Student: A bulky phenylalanine near the end of the target chain stands out in this site, on a CdiA-CT RNase A domain-containing protein from Bacillaceae.

The target is: MQRLESNSTITGASTFADRATAEKITNEVLSNPQNTEKINRWLNNPNSRPTLPLRYQSTDITGRHVARGSEIISEVTNAKIVLKKDRDGSFIITGYPER

The starting 94-residue minibinder is: GEEEEESFVQFSFQVMFKKDKKVSALYQIFEKNGRFYVVRNQFSEDSRPAFYSNTFLSKVLLGEEENAQLLAEADTEDEALLAALKEIEKFEQQ

Backbone model:
């Protein structure tokens, strides 16, 4: 059994600023040629992890975030889109603003 | 159309490899008609979550999604975000 314990303790919660922002970021991440190359290598490697995190970095606000143990909500400018693969290919398992 | 006004405001968290359940949980915040809904979508290691459909929130609100649960409703996005974090913390403590 492979453990992904780094994902079992969350550091916070976040939400994109709006749907248009979430869709824009997702499209930009997935159409980026460097990410396309990374995704292809990941899919073609039978020993790769089942998930692939793809980062989005920006100076514009992507959304809002609250850290674990806090009630203070702050605006953030980065994001992460996480792909998961199965027998039929890959799909977006999650996406969230960060930091 | 009512379905066209569904907005997608999402945060996501995946709880991987719960020892005795082998499930993951994805937490989502949706906006519909100015209200915010916190949903937990549970799925097995071998399945895909159902949130990719345009009708997902409507089905959750009607109790028609087998693996999804409405956890909270809120008047503001900030209230929904705080509620979601509390639900995630409760889930991890189980």
């Amino acid at each position: 059994m492979q453990r992904l314990e780094s994902n079992s303790t969350i550091t916070g919660a976040s939400t994109f600023a709006d749907r248009a922002t979430a869709e824009k970021i997702t499209n930009e991440v997935l159409s980026n040629p460097q990410n396309t190359e990374k995704i292809n290598r990941w899919l073609n490697n039978p020993n790769s992890r089942p998930t692939l995190p793809l980062r989005y970095q920006s100076t514009d606000i992507t959304g809002r975030h609250v850290a674990r143990g806090s009630e203070i909500i702050s605006e953030v400018t980065n994001a992460k889109i996480v792909l998961k693969k199965d027998r039929d290919g890959s799909f977006i398992i999650t996406g969230y603003p960060e930091r | 159309g009512e379905e066209e006004e569904e907005s997608f405001v999402q945060f996501s968290f995946q709880v991987m490899f719960k020892k005795d359940k082998k499930v993951s949980a994805l937490y989502q915040i949706f906006e519909k008609n100015g209200r915010f809904y916190v949903v937990r979508n549970q799925f097995s290691e071998d399945s895909r979550p159902a949130f990719y459909s345009n009708t997902f929130l409507s089905k959750v609100l009607l109790g028609e999604e087998e693996n999804a649960q409405l956890l909270a409703e809120a008047d503001t996005e900030d209230e929904a975000l705080l509620a979601a974090l509390k639900e995630i913390e409760k889930f991890e403590q189980q």

How should I read its swaps?

Tutor: Each trial is compared with the running best. All structures and outcomes are computed, with no experiment behind them.

Student: What do p.Phe11Tyr and p.Glu77Gln do?

Tutor: They are expected to enhance affinity, and both carry forward. Binder loop residue 11 goes from grazing the target to resting against its Asp18 and Arg19. In the binder's third helix, Gln77 trades a hydrogen bond to target Thr15 for bonds to the backbone of target Phe16 and Ala17. An amide can donate hydrogen bonds as well as accept them, which may help, though neither swap is isolated.

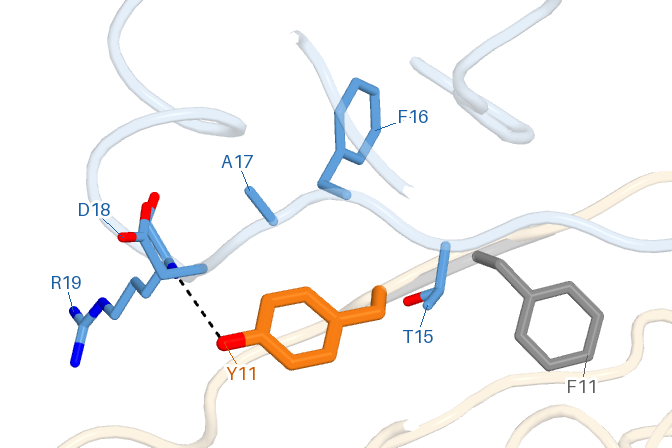
Close-up of p.Phe11Tyr by target Asp18 and Arg19 (blue), with the old side chain (gray) overlaid on the pose of the new (orange). Each close-up shows one of several predicted models, with close polar atoms joined by dashes; the description keeps to bonds found in a majority of the models.

Student: And p.Gln14His, p.Met16Phe and p.Lys19Arg?

Tutor: The prediction is about level, so the running best stays. On the binder's first strand, His14 keeps target Ile10 but loses target Met1, and Phe16 leaves target Leu4. Binder position 19 has no lasting contact either way.

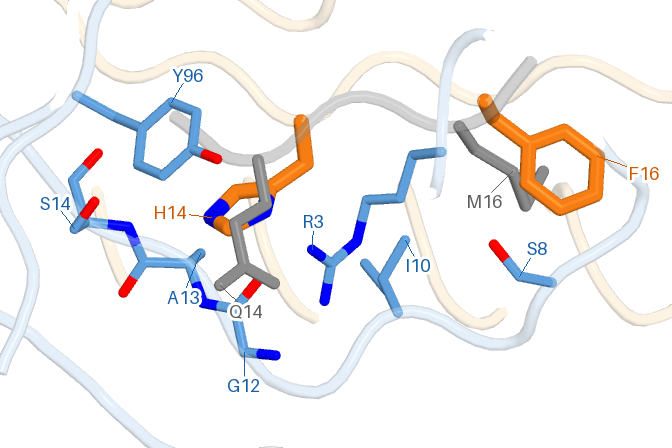
The swaps p.Gln14His and p.Met16Phe near target Ser8 and Ile10.

Student: What about p.Ser12Thr, p.Arg48Asn and p.Asp78Val?

Tutor: The modelled interface deteriorates sharply. Binder Thr12 gains a backbone bond with target Ser14, but two salt bridges disappear: binder loop residue 48 to target Asp86, and binder helix residue 78 to target Arg64. The new asparagine's hydrogen bonds may be a poor substitute for charge pairing.

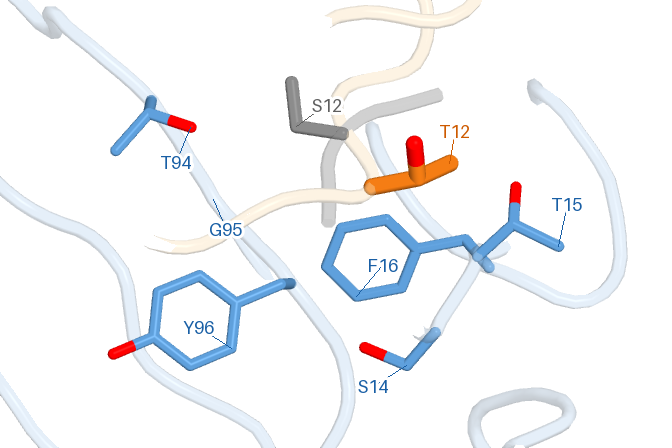
The swap p.Ser12Thr beside target Ser14 and Thr15.

Student: How do p.Phe13Leu, p.Leu82Ile and p.Glu92Asp fare?

Tutor: Predicted affinity hardly moves, and none is kept. Binder Leu13 meets target Ala13, while the helix swaps largely preserve their chemistry: Ile82 still touches target Glu71 and Ile73, and Asp92 keeps the salt bridge to target Arg68, though it loses a bond to target Ile10.

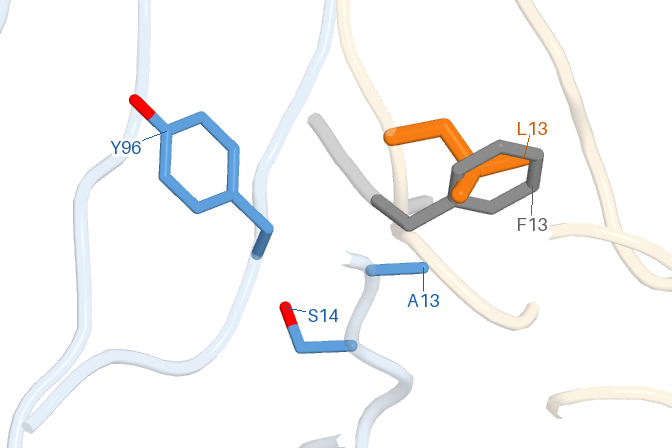
The swap p.Phe13Leu near target Ala13.

Student: Suppose we take p.Glu5Phe, p.Ser7Gly and p.Ile88Met?

Tutor: That comes out ahead in the prediction and becomes the running best. Binder Met88, longer than isoleucine, reaches target Ala13 as well as Ile10. In the binder's first helix, position 5 stays out of contact, Gly7 loses a bond to target Arg19, and Phe8 picks up target Ala22. The added nonpolar packing may explain the gain.

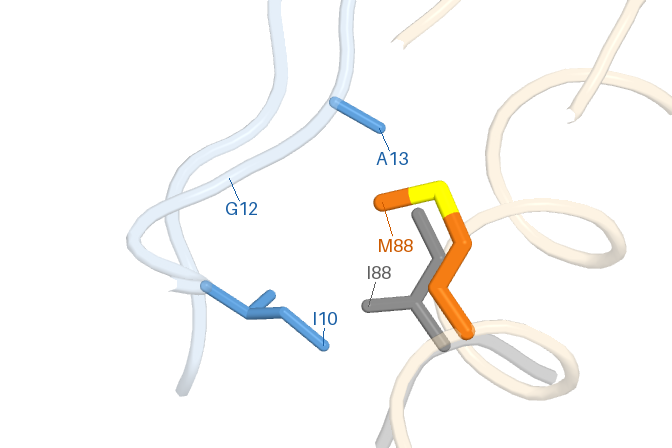
The swap p.Ile88Met beside target Ile10 and Ala13.

Student: And p.Val9Ala, p.Ser24Trp and p.Glu45Asp?

Tutor: This design is more likely to bind, by the model, and all three carry forward. On the binder's second strand, Ser24 has no steady partner, whereas tryptophan's broad ring spans target Leu4, Lys84 and Ile93, plausibly filling empty space. Binder Asp45 adds a salt bridge to target Lys84, and binder Ala9 settles against target Arg19, so the credit may be shared.

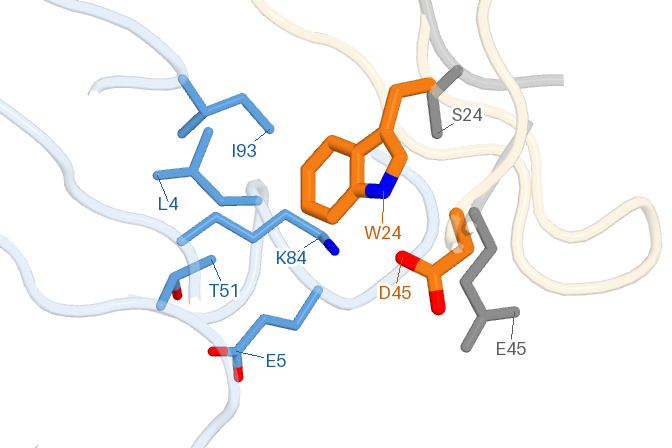
The swaps p.Ser24Trp and p.Glu45Asp with target Leu4, Lys84 and Ile93.

Student: What follows from p.Ile29Asn, p.Arg48Leu and p.Glu92His?

Tutor: They are expected to reduce affinity. Binder Asn29 hydrogen-bonds to target Thr15, and binder Leu48 still lies against target Phe91, but leucine cannot pair with target Asp86. Binder His92 also gives up the bridge to target Arg68, so lost charge pairs are a likely cause.

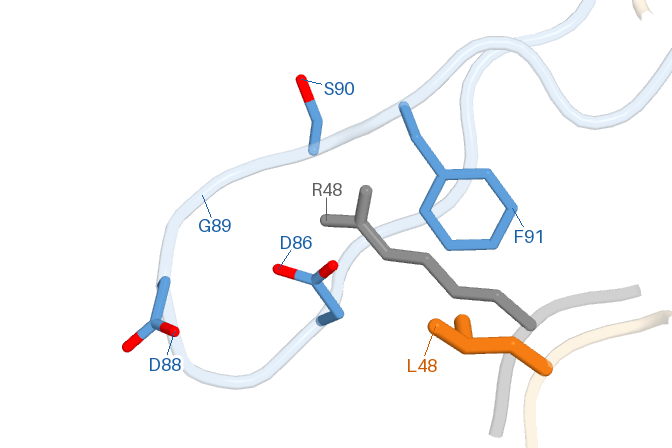
The swap p.Arg48Leu by target Asp86 and Phe91.

Student: How about p.Gln10Ile, p.Arg48His and p.Asp78Val?

Tutor: The trio comes out behind in the prediction. Binder Ile10 leaves target Asp18. Histidine, shorter than arginine and mostly neutral, keeps target Phe91, and valine keeps target Ile73, but the bridges to target Asp86 and Arg64 go. Packing alone seems insufficient.

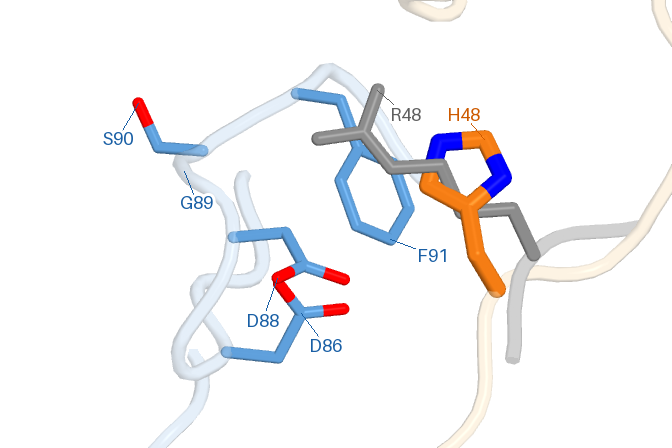
The swap p.Arg48His by target Asp86 and Phe91.

Student: And p.Phe17Tyr, p.Arg48His and p.Leu81Lys?

Tutor: Binding is far less likely, by the model, which cannot place this binder reliably. There are no new contacts to interpret. In the running best, binder Leu81 nestles among target Ala13, Val66, Ile73 and their neighbours, so burying a charge there is one plausible problem.

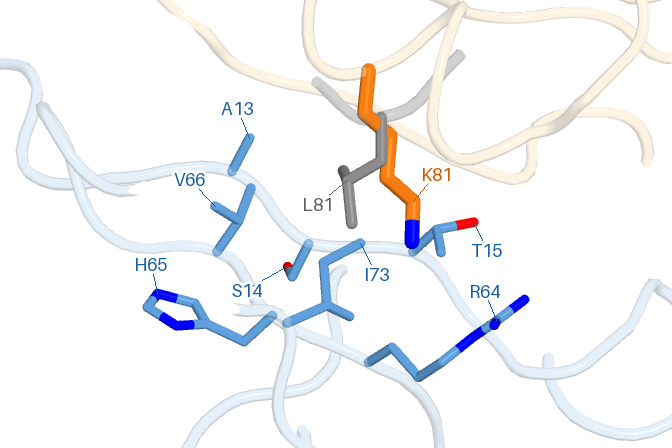
The swap p.Leu81Lys with target Ala13, Val66 and Ile73.

Student: What of p.Phe13Gln, p.Phe17Tyr and p.Phe51Met?

Tutor: The modelled interface holds steady, and the running best stays. Binder Gln13 and Tyr17 retain backbone bonds to target Thr94 and Ser8 respectively; such bonds need no particular side chain. Binder Met51 loses only a faint touch on target Ile92.

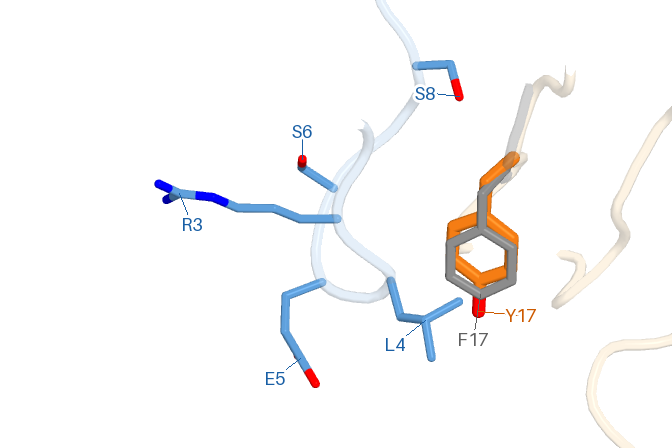
The swap p.Phe17Tyr near target Leu4 and Ser8.

Student: Then p.Glu6Leu and p.Phe13Asn?

Tutor: Expected affinity is much the same, so neither is kept. The pose shifts and binder Asn13 leaves target Thr94 and Gly95, suggesting those contacts are dispensable. Binder position 6 only brushes target Arg19 either way.

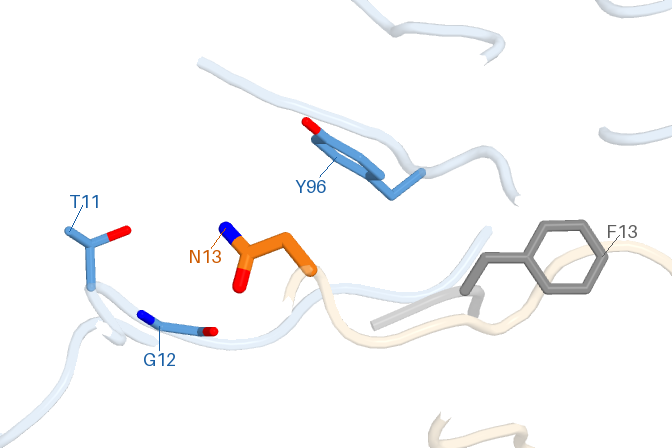
The swap p.Phe13Asn near target Thr11 and Gly12, with the old binder overlaid on the new pose.

Student: What happens with p.Leu26Asp, p.Leu82Val and p.Glu89Pro?

Tutor: The design falls far behind in the prediction. Binder Asp26 loses a slight contact with target Ile93, the smaller Val82 scarcely reaches target Glu71 and Ile73, and binder Pro89 forfeits a bridge to target Arg68. Proline may also distort the third helix.

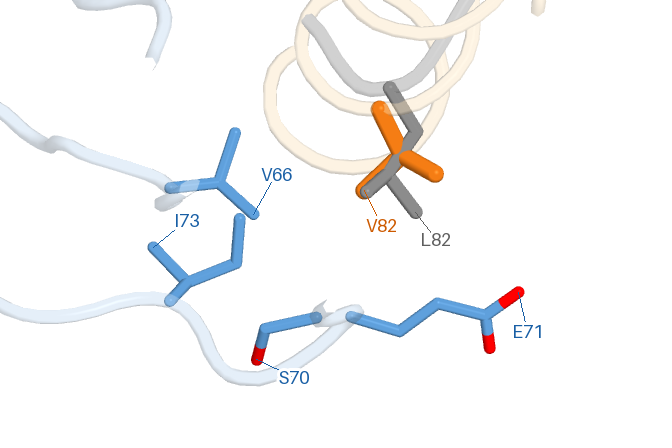
The swap p.Leu82Val by target Val66, Glu71 and Ile73.

Student: And p.Ser47Gly with p.Asp78Asn?

Tutor: It is roughly a tie in the prediction, and neither carries forward. Binder position 47 still skims target Phe91. Binder Asn78 replaces the salt bridge to target Arg64 with a hydrogen bond, so a polar partner may suffice there.

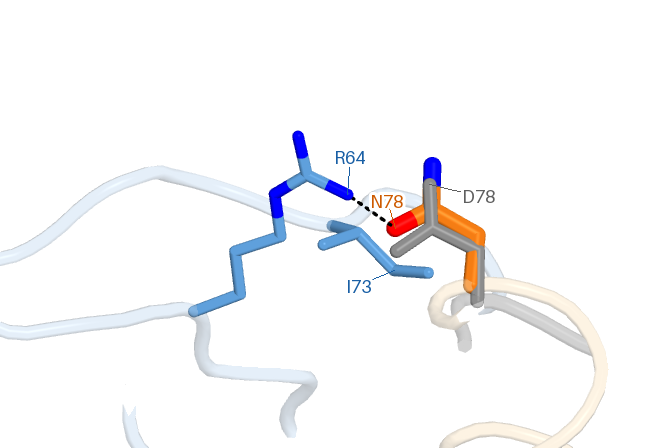
The swap p.Asp78Asn beside target Arg64 and Ile73.

Student: How do p.Tyr11Val, p.Phe43Leu and p.Leu81Gln do?

Tutor: They are expected to reduce affinity greatly. Binder Val11 gains a backbone bond with target Phe16, but Leu43, on the binder's third strand, loses target Ile93. Binder Gln81 makes new hydrogen bonds yet no longer reaches target Ile73; those bonds probably fail to repay the lost hydrophobic packing.

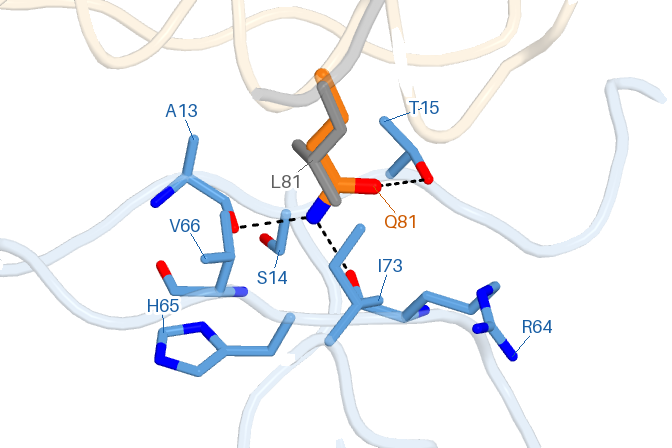
The swap p.Leu81Gln among target Ala13, Thr15, Arg64 and Val66.

Student: What about p.Ala9Gln and p.Tyr11Phe?

Tutor: Binding is about as likely as before, by the model, so the running best stands. The binder loop gains backbone bonds to target Thr15, Phe16 and Arg19, and the contacts do not explain why that brings no benefit.

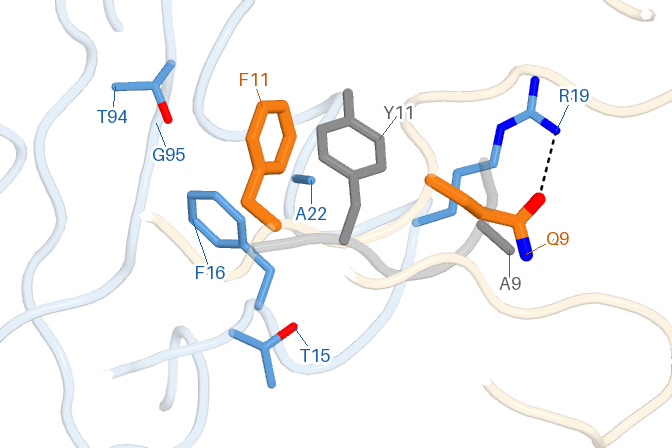
The swaps p.Tyr11Phe and p.Ala9Gln near target Thr15, Phe16 and Arg19.

Student: And p.Ala9Leu, p.Pro49Ser and p.Leu81Val?

Tutor: The modelled interface deteriorates. Binder Leu9 leaves target Arg19, and binder Ser49 leaves target Phe91. Binder Val81 remains hydrophobic but misses target Arg64, His65 and Ile73, suggesting that reach matters too.

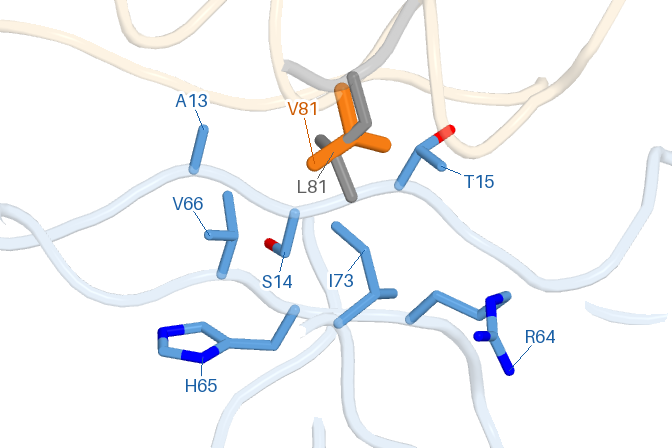
The swap p.Leu81Val with target Arg64, His65, Val66 and Ile73.

Student: What comes of p.Phe13Asp, p.Gln14Lys and p.Met16Ile?

Tutor: Little changes in predicted affinity, and none is kept. All three positions lose their partners, including target Thr94, Ser14 and Ile10, while binder Trp24 gains target Thr51. These three side chains apparently contribute little.

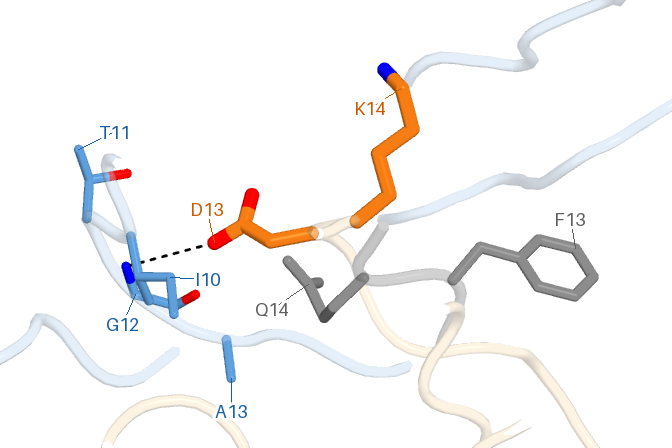
The swaps p.Gln14Lys and p.Phe13Asp near target Ile10 and Ala13, with the old binder overlaid on the new pose.

Student: And p.Gln10Leu, p.Ser12Asn and p.Phe17Arg?

Tutor: The model makes binding less likely. The pose shifts, with binder Leu10 and Asn12 forming backbone bonds to target Phe16 and Thr94. Binder Arg17, however, loses phenylalanine's whole grip on target Glu5 through Ser8. Since tyrosine keeps hold of that loop, an aromatic ring may suit the position.

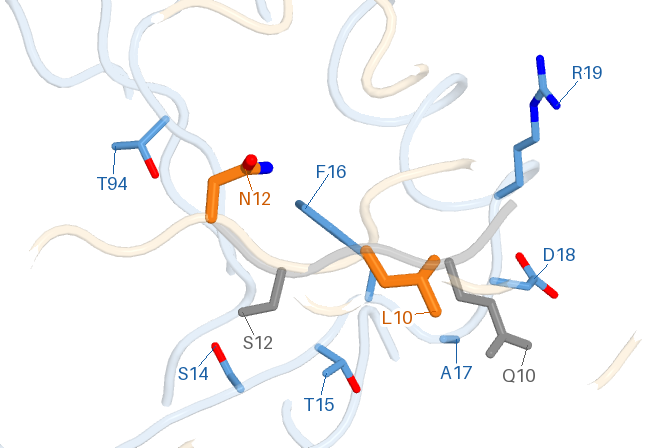
The swaps p.Gln10Leu and p.Ser12Asn near target Phe16, Asp18 and Thr94.

Student: How about p.Phe8Trp, p.Tyr11His and p.Ser47Lys?

Tutor: They come out about even in the prediction and are not kept. Binder Trp8 reaches target Ile92 through Thr94, binder His11 bonds to the backbone of target Phe16, and binder position 47 still only grazes target Phe91. Again, added contacts bring no evident gain.

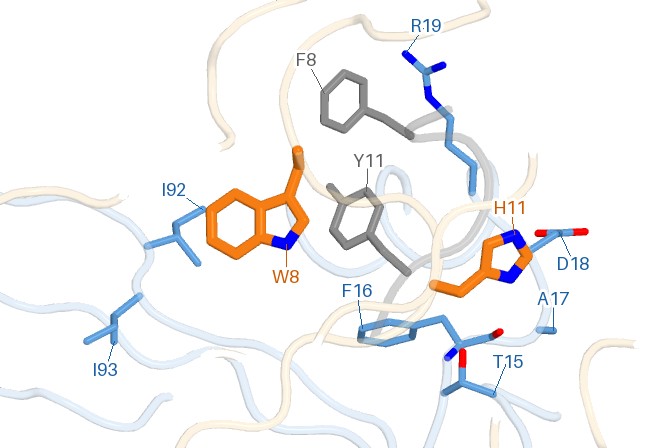
The swaps p.Phe8Trp and p.Tyr11His near target Phe16, Ile92 and Ile93, with the old binder overlaid on the new pose.

Student: Which design is best overall?

Tutor: The one combining p.Glu5Phe, p.Ser7Gly, p.Val9Ala, p.Phe11Tyr, p.Ser24Trp, p.Glu45Asp, p.Glu77Gln and p.Ile88Met. It comes out far ahead of the start in the prediction, with a confidently modelled interface.

Its sequence is: GEEEFEGFAQYSFQVMFKKDKKVWALYQIFEKNGRFYVVRNQFSDDSRPAFYSNTFLSKVLLGEEENAQLLAEADTQDEALLAALKEMEKFEQQ

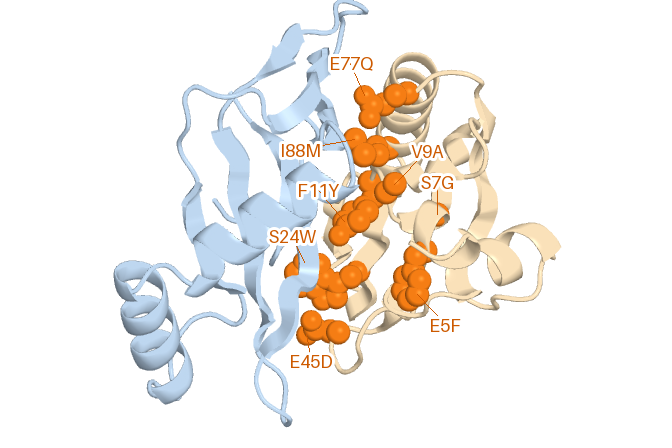
The final complex, with the target pale blue, the binder pale orange and side chains that differ from the start as orange spheres.

Student: So what does this target want from a binder?

Tutor: Because the swaps come in groups, single positions are inferences. The predictions favor a hydrophobic face on the binder's third helix, with Leu81, Leu82, Leu85 and Met88 covering target Ile10, Ala13, Val66 and Ile73. They also favor binder aromatics: Trp24 and Phe43 against target Ile93, and a ring at 17 beside the target's N-terminal loop.

Around that packing, they favor binder Arg48 opposite target Asp86, binder Asp45 by target Lys84, binder Gln77 along the target backbone, binder Asp78 or Asn78 facing target Arg64, and acids at binder 89 and 92 near target Arg68. Binder positions 13, 14 and 16 seem permissive. The changes to avoid, by the model, are a charged, polar or smaller residue at 81, the loss of Arg48, and proline in the third helix.